The target was general odorant-binding protein 1 from Heliothis virescens.

Target sequence: DVNVMKDVTLGFGQALDKCREESQLTEEKMEEFFHFWRDDFKFEHRELGCAIQCMSRHFNLLTDSSRMHHDNTEKFIQSFPNGEVLARQMVELIHSCEKQFDHEEDHCWRISHLADCFKSSCVQRGIAPSMELMMTEFIMEAEAR

Starting minibinder: YDGLTAEQLKQLMLYLLSKVKTLKAEIAGGKESPEEKQKIVDEAQDLIAKLLVKWLEQMKREQ

Predicted structure:
Amino acid sequence: DVNVMKDVTLGFGQALDKCREESQLTEEKMEEFFHFWRDDFKFEHRELGCAIQCMSRHFNLLTDSSRMHHDNTEKFIQSFPNGEVLARQMVELIHSCEKQFDHEEDHCWRISHLADCFKSSCVQRGIAPSMELMMTEFIMEAEAR
Amino acid sequence: YDGLTAEQLKQLMLYLLSKVKTLKAEIAGGKESPEEKQKIVDEAQDLIAKLLVKWLEQMKREQ
């Protein structure tokens, strides 16, 4: 079921506009984030990782050492409809991915590599939303406003 | 795109999304020219992303 990850993406993404200013994202780099779930998406710019770190901090998902906070991340995922079903699995994937990049000293690049690894893991497990679904939801949120 | 209202941007995005959905259904149904249709889908999704950014900027101005 892809709805949990869809809802997590939408919820996490609420911080993007605020974090674009802090991370000094250009319009072009902002555009790239809307393609996160597309097969050919790549983290080619450090600022994208810096934005993800800012968004993670906004939701209290980081420890004092800028690593993913286990309990807070699990609670964040659980706060979405049916999130309790997948929260433990998703947090385990996040930690597994995070360990692979312990050598990376740059916080922005490290979290971008983590996010890429997490995306790939979600795709493999069939819980990743399609790009069409995400575009629909982004537009519907704009319409509701 | 700089001259459009937030509502006009939204309507353009809805139009593009409708086109994307139609083309994706045609590809899935085995209709002709799937590679050409996929290219159009990709281009439309790129444009929707640009319009979403412009919409965010325009919403700030209209408040």

All structures and binding outcomes here were computed predictions, not laboratory measurements.

The first step put alanine in place of the binder's Glu57, which formed a salt bridge with target Arg20 but sat near the like-charged target Glu27. The mutation was predicted to be harmless, and the starting design remained the baseline. Alanine made no lasting contact, so losing an attraction and a repulsion together may have evened out.

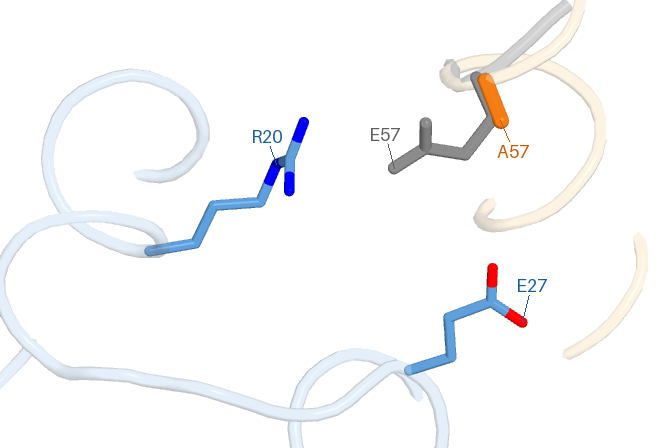
Alanine (orange) in place of binder Glu57 (gray), with target Arg20 and Glu27 (blue). In every panel, a dashed line is a polar contact in that particular model; the text goes by what most predictions agree on, which may be fewer bonds.

Next came glutamate in place of both Asp42 and Trp55 on the binder's second helix. The aspartate had grazed target Arg38, while the tryptophan rested against target Ala142 and Arg145. Predicted binding hardly moved, and neither mutation was kept. Glu42 made a backbone hydrogen bond with Arg38 but approached the negative target Asp40, while Glu55 only brushed the surface. A gain could have masked a loss.

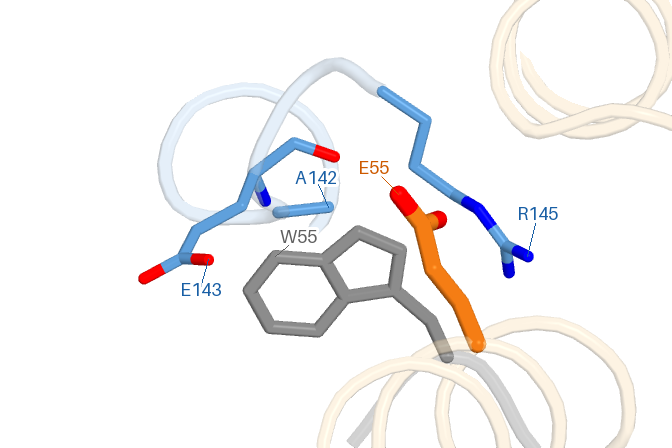
Glutamate in place of binder Trp55, with target Ala142, Glu143 and Arg145.

Binder Leu52 lay against the target's Phe34 and Phe138. With glutamate in its place, the design was a poorer predicted binder. It could not be placed reliably on the target, leaving its contacts unknown, though burying a charge among aromatic rings is generally costly.

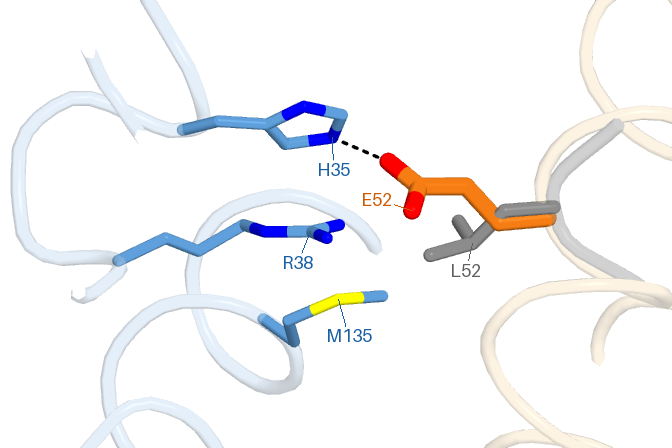
Glutamate in place of binder Leu52, with the old binder overlaid on the new pose beside target His35, Arg38 and Met135.

Serine in place of binder Asp42 revisited the residue that skimmed target Arg38. This made a far better predicted binder and became the baseline. Ser42 formed a backbone hydrogen bond with Arg38, and on the binder's first helix Lys10 gained a salt bridge to target Glu143, while Leu14 and Leu17 left target Ile139. The smaller side chain may have let the whole binder settle differently.

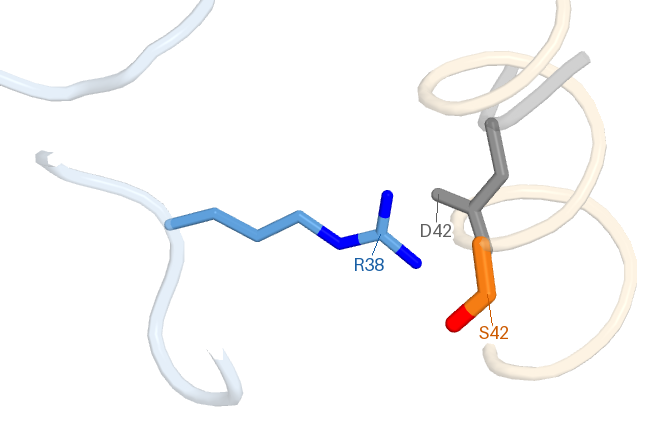
Serine in place of binder Asp42, with target Arg38.

Asparagine then went in place of binder Ser42, the new partner of target Arg38. It was predicted to be very harmful. The backbone hydrogen bond survived, but the first helix reverted to its earlier contacts. Since glutamate had also made that bond, serine's advantage probably lay in its small size.

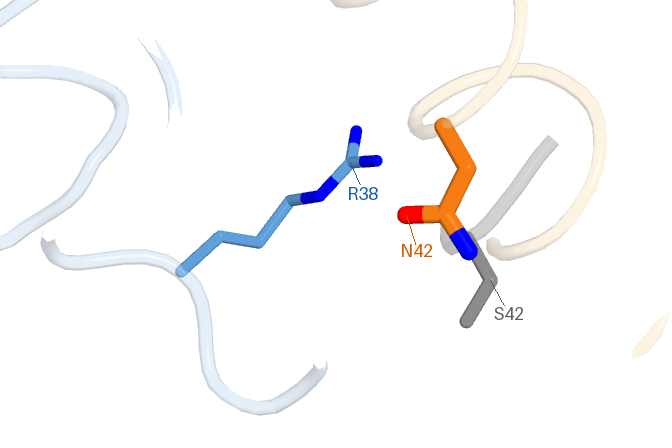
Asparagine in place of binder Ser42, with target Arg38.

The next step tried isoleucine in place of binder Leu52, which now touched target Phe34, Met135 and Phe138. The swap was harmless in the prediction and was not adopted. Isoleucine reached the same residues, suggesting that this greasy patch tolerated a different hydrophobic shape.

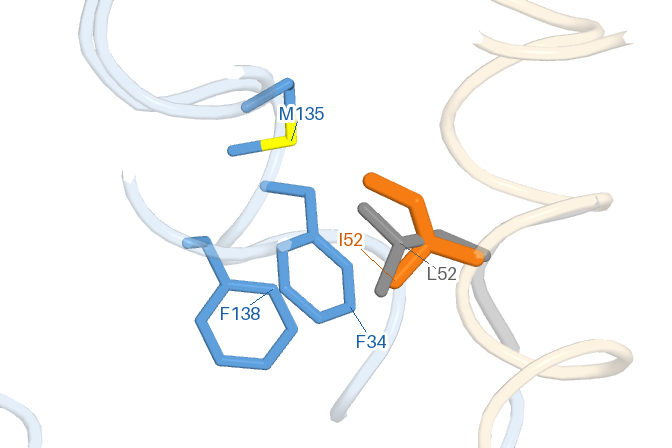
Isoleucine in place of binder Leu52, with target Phe34, Met135 and Phe138.

One helical turn along, glutamate in place of binder Leu56 altered another neighbor of target Phe138. The result was a far poorer predicted binder. Glu56 lost that contact and lay near target Asp17, so it likely traded hydrophobic packing for charge repulsion.

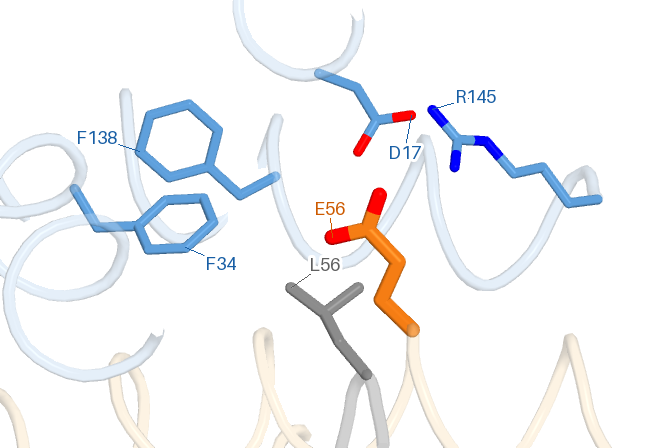
Glutamate in place of binder Leu56, with target Asp17, Phe34, Phe138 and Arg145.

Binder Lys50 formed a salt bridge with target Glu31. Arginine in its place was predicted to be harmless, and the baseline kept lysine. Arginine leaned against Glu31 without bridging to it, hinting that this particular salt bridge was dispensable.

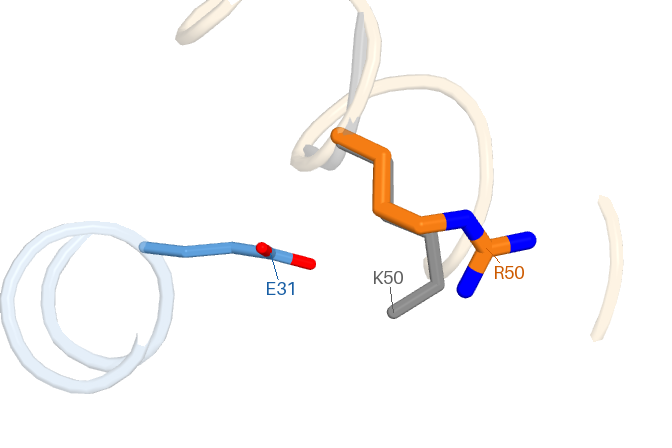
Arginine in place of binder Lys50, with target Glu31.

Glutamine in place of binder Leu52 returned to the patch formed by target Phe34, Met135 and Phe138. The prediction marked it as strongly harmful. Gln52 still met Phe34 and Met135 but missed Phe138, and binder Ser42 lost its bond to target Arg38. Even uncharged, a polar amide seemed a poor substitute for leucine here.

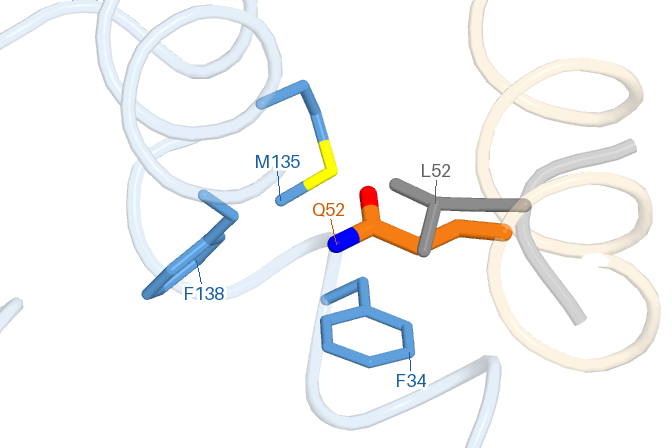
Glutamine in place of binder Leu52, with target Phe34, Met135 and Phe138.

Two binder mutations then arrived together: phenylalanine in place of Trp55 and aspartate in place of Lys60. The tryptophan had contacted target Ile139, Ala142 and Glu143, and the lysine sat near the similarly positive target Arg20. The pair was predicted to be helpful, and both joined the baseline. Phe55 kept only the Ile139 contact, and Asp60 had no consistent partner. Relief of repulsion or a better-fitting ring could explain the gain, but neither mutation was tested alone.

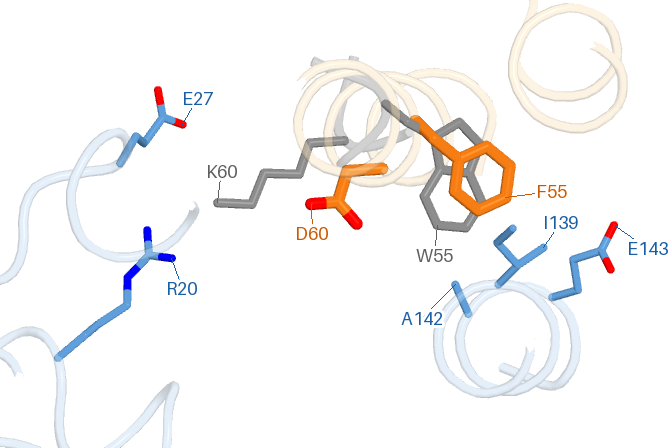
Phenylalanine and aspartate in place of binder Trp55 and Lys60, with target Arg20, Glu27, Ile139, Ala142 and Glu143.

On the first helix, arginine went in place of binder Lys10, which touched target Ile139 and paired with target Glu143. Predicted binding was about the same, so the baseline stood. Arginine preserved the Ile139 contact and the salt bridge, and apparently either long, positive side chain could serve.

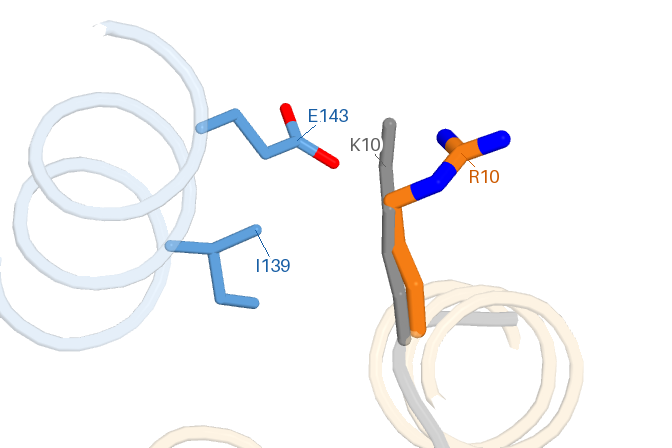
Arginine in place of binder Lys10, with target Ile139 and Glu143.

Binder Gln45 hydrogen-bonded to target Arg38 and Glu132 and also lay against target Met131. Isoleucine in its place gave a much poorer predicted binder. It still touched Arg38 and Met131, but a hydrocarbon side chain cannot make hydrogen bonds, and their loss probably explained the drop.

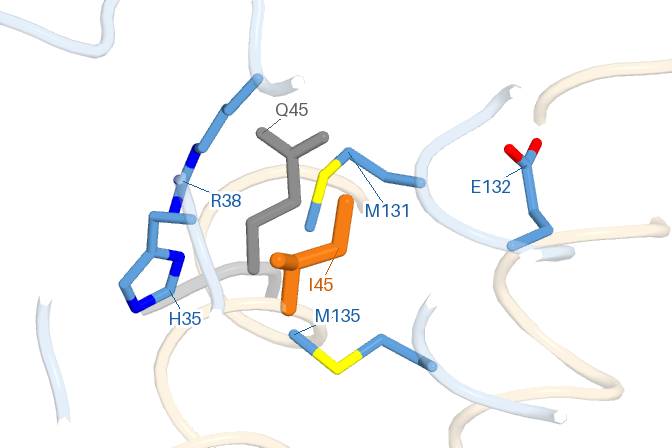
Isoleucine in place of binder Gln45, with target His35, Arg38, Met131, Glu132 and Met135.

Another step put alanine in place of binder Met59, which rested on target Glu143. This was predicted to be very harmful. Alanine held no stable contact, and the first helix's contacts shifted too. Methionine's reach may have helped hold the binder in position.

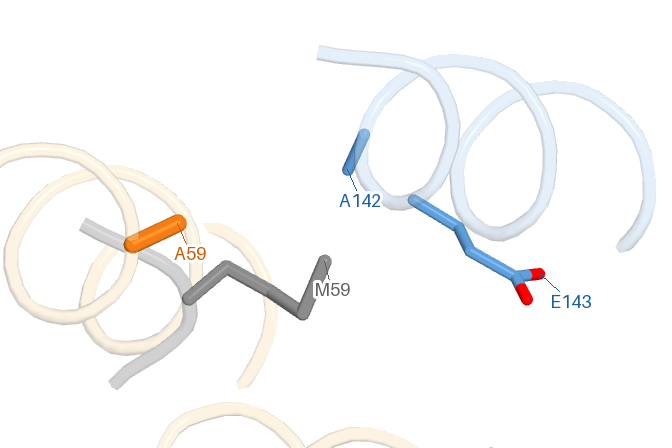
Alanine in place of binder Met59, with target Ala142 and Glu143.

Tyrosine was tried in place of binder Leu52, still nestled among target Phe34, Met135 and Phe138. A slightly better predicted binder resulted and became the baseline. Tyr52 kept those neighbors, reached target Ile139 and hydrogen-bonded to the backbone of Phe138. Its ring plausibly preserved the hydrophobic packing while its hydroxyl added a polar link.

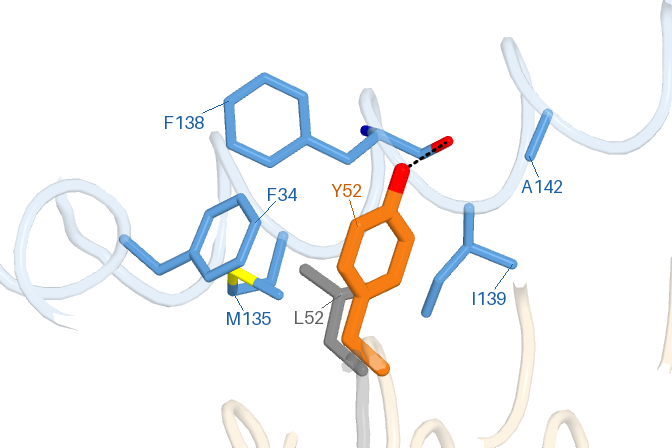
Tyrosine in place of binder Leu52, with target Phe34, Met135, Phe138, Ile139 and Ala142.

Binder Met13 sat against target Ile139. Isoleucine in its place was predicted to be harmless but was not carried forward. It maintained the contact, which suggested that either hydrophobic residue was adequate.

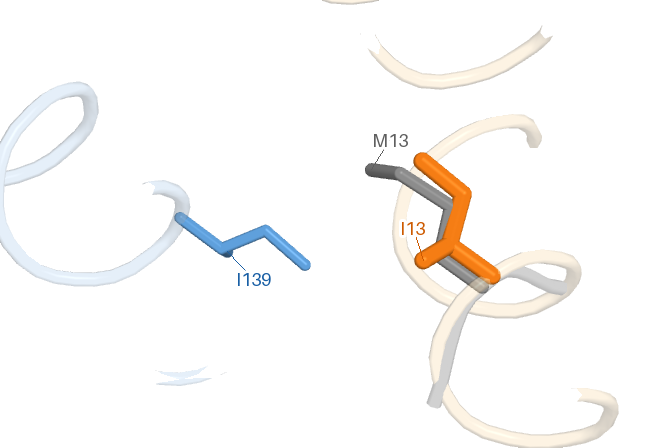
Isoleucine in place of binder Met13, with target Ile139.

Methionine in place of binder Phe55 changed another partner of target Ile139. This design was a poorer predicted binder. Met55 only grazed target Ala142, and binder Tyr52 lost its hydrogen bond. The ring may have steadied this region, although the earlier paired mutation had removed a ring here at no net cost.

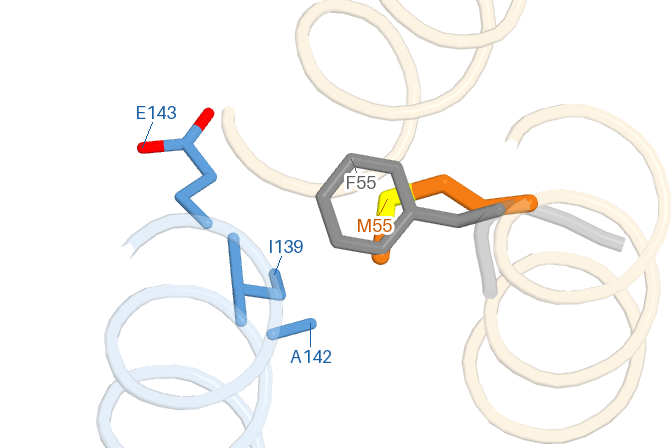
Methionine in place of binder Phe55, with target Ile139, Ala142 and Glu143.

Isoleucine next went in place of binder Leu17, which lay along target Glu132 and Met135. The mutation came out as harmless to predicted binding, and leucine stayed. Both contacts persisted, presumably because the two side chains are so alike in size and chemistry.

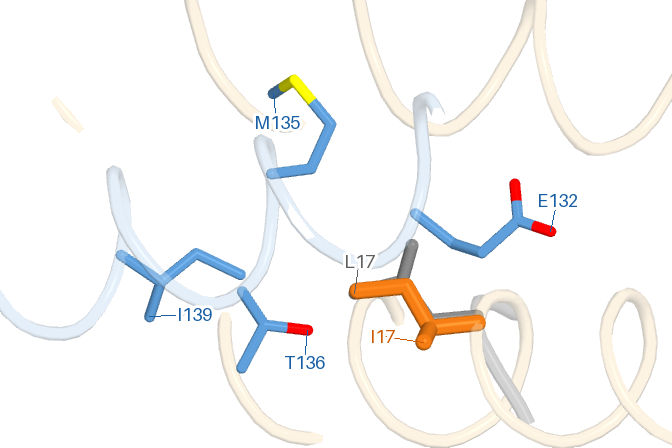
Isoleucine in place of binder Leu17, with target Glu132, Met135, Thr136 and Ile139.

Glutamate in place of binder Gln45 revisited the hydrogen bonds to target Arg38 and Glu132. It was predicted to be harmful. Glu45 gained a salt bridge with Arg38 but brought a negative charge close to Glu132. A neutral amide, able to both donate and accept hydrogen bonds, likely suited these oppositely charged neighbors better.

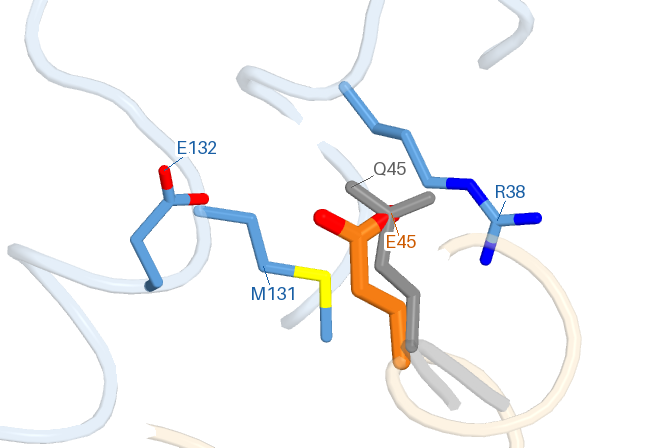
Glutamate in place of binder Gln45, with target Arg38, Met131 and Glu132.

Glutamine then went in place of binder Tyr52, which touched target Phe34, Met135, Phe138 and Ile139. The design was a slightly poorer predicted binder. Gln52 hydrogen-bonded to the backbone of Met135 but lost Phe138 and Ile139. That bond may have softened the penalty compared with the earlier glutamine step, though the baseline also differed.

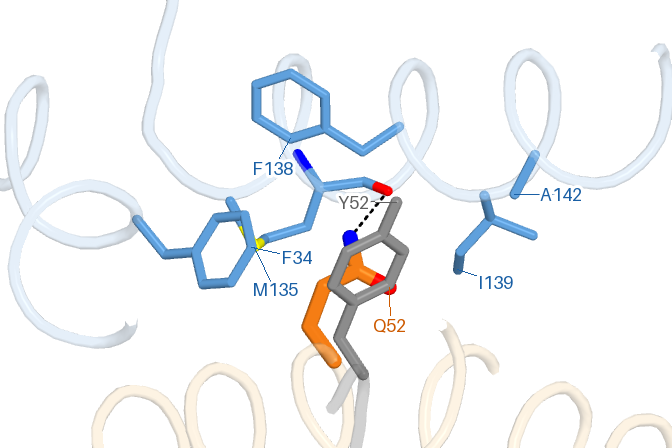
Glutamine in place of binder Tyr52, with target Phe34, Met135, Phe138, Ile139 and Ala142.

The best design overall carried Ser42, Tyr52, Phe55 and Asp60. It was a far better predicted binder than the start, with a confidently modelled interface.

Final sequence: YDGLTAEQLKQLMLYLLSKVKTLKAEIAGGKESPEEKQKIVSEAQDLIAKLYVKFLEQMDREQ

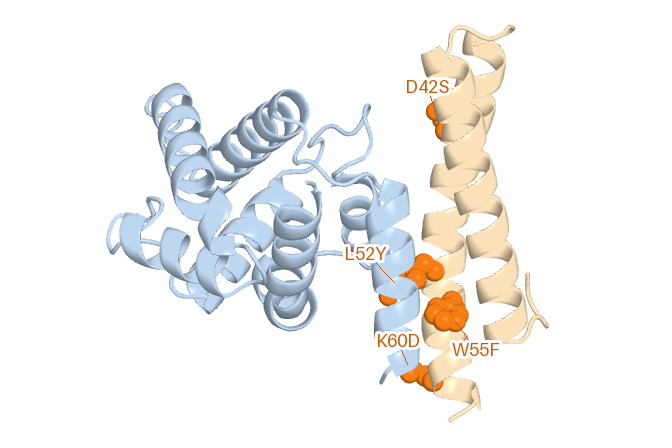
The final complex, with the target pale blue, the binder pale orange and side chains that differ from the start as orange spheres.

Against this target, the predictions favored a second helix that covered the hydrophobic patch of target Phe34, Met135, Phe138 and Ile139. Binder position 52 did best with tyrosine, with leucine or isoleucine close behind. Nearby, leucine was preferred to glutamate at 56, phenylalanine to methionine at 55, and methionine to alanine at 59. Around target Arg38 the preferences turned polar, with a small serine at binder position 42 and a neutral glutamine at 45 that also reached target Glu132.

Conservative swaps at binder positions 10, 13, 17 and 50 mattered little. The choices to avoid, by these predictions, were glutamate or glutamine in the hydrophobic patch, asparagine at 42, a shortened side chain at 59, and a greasy or acidic residue at 45.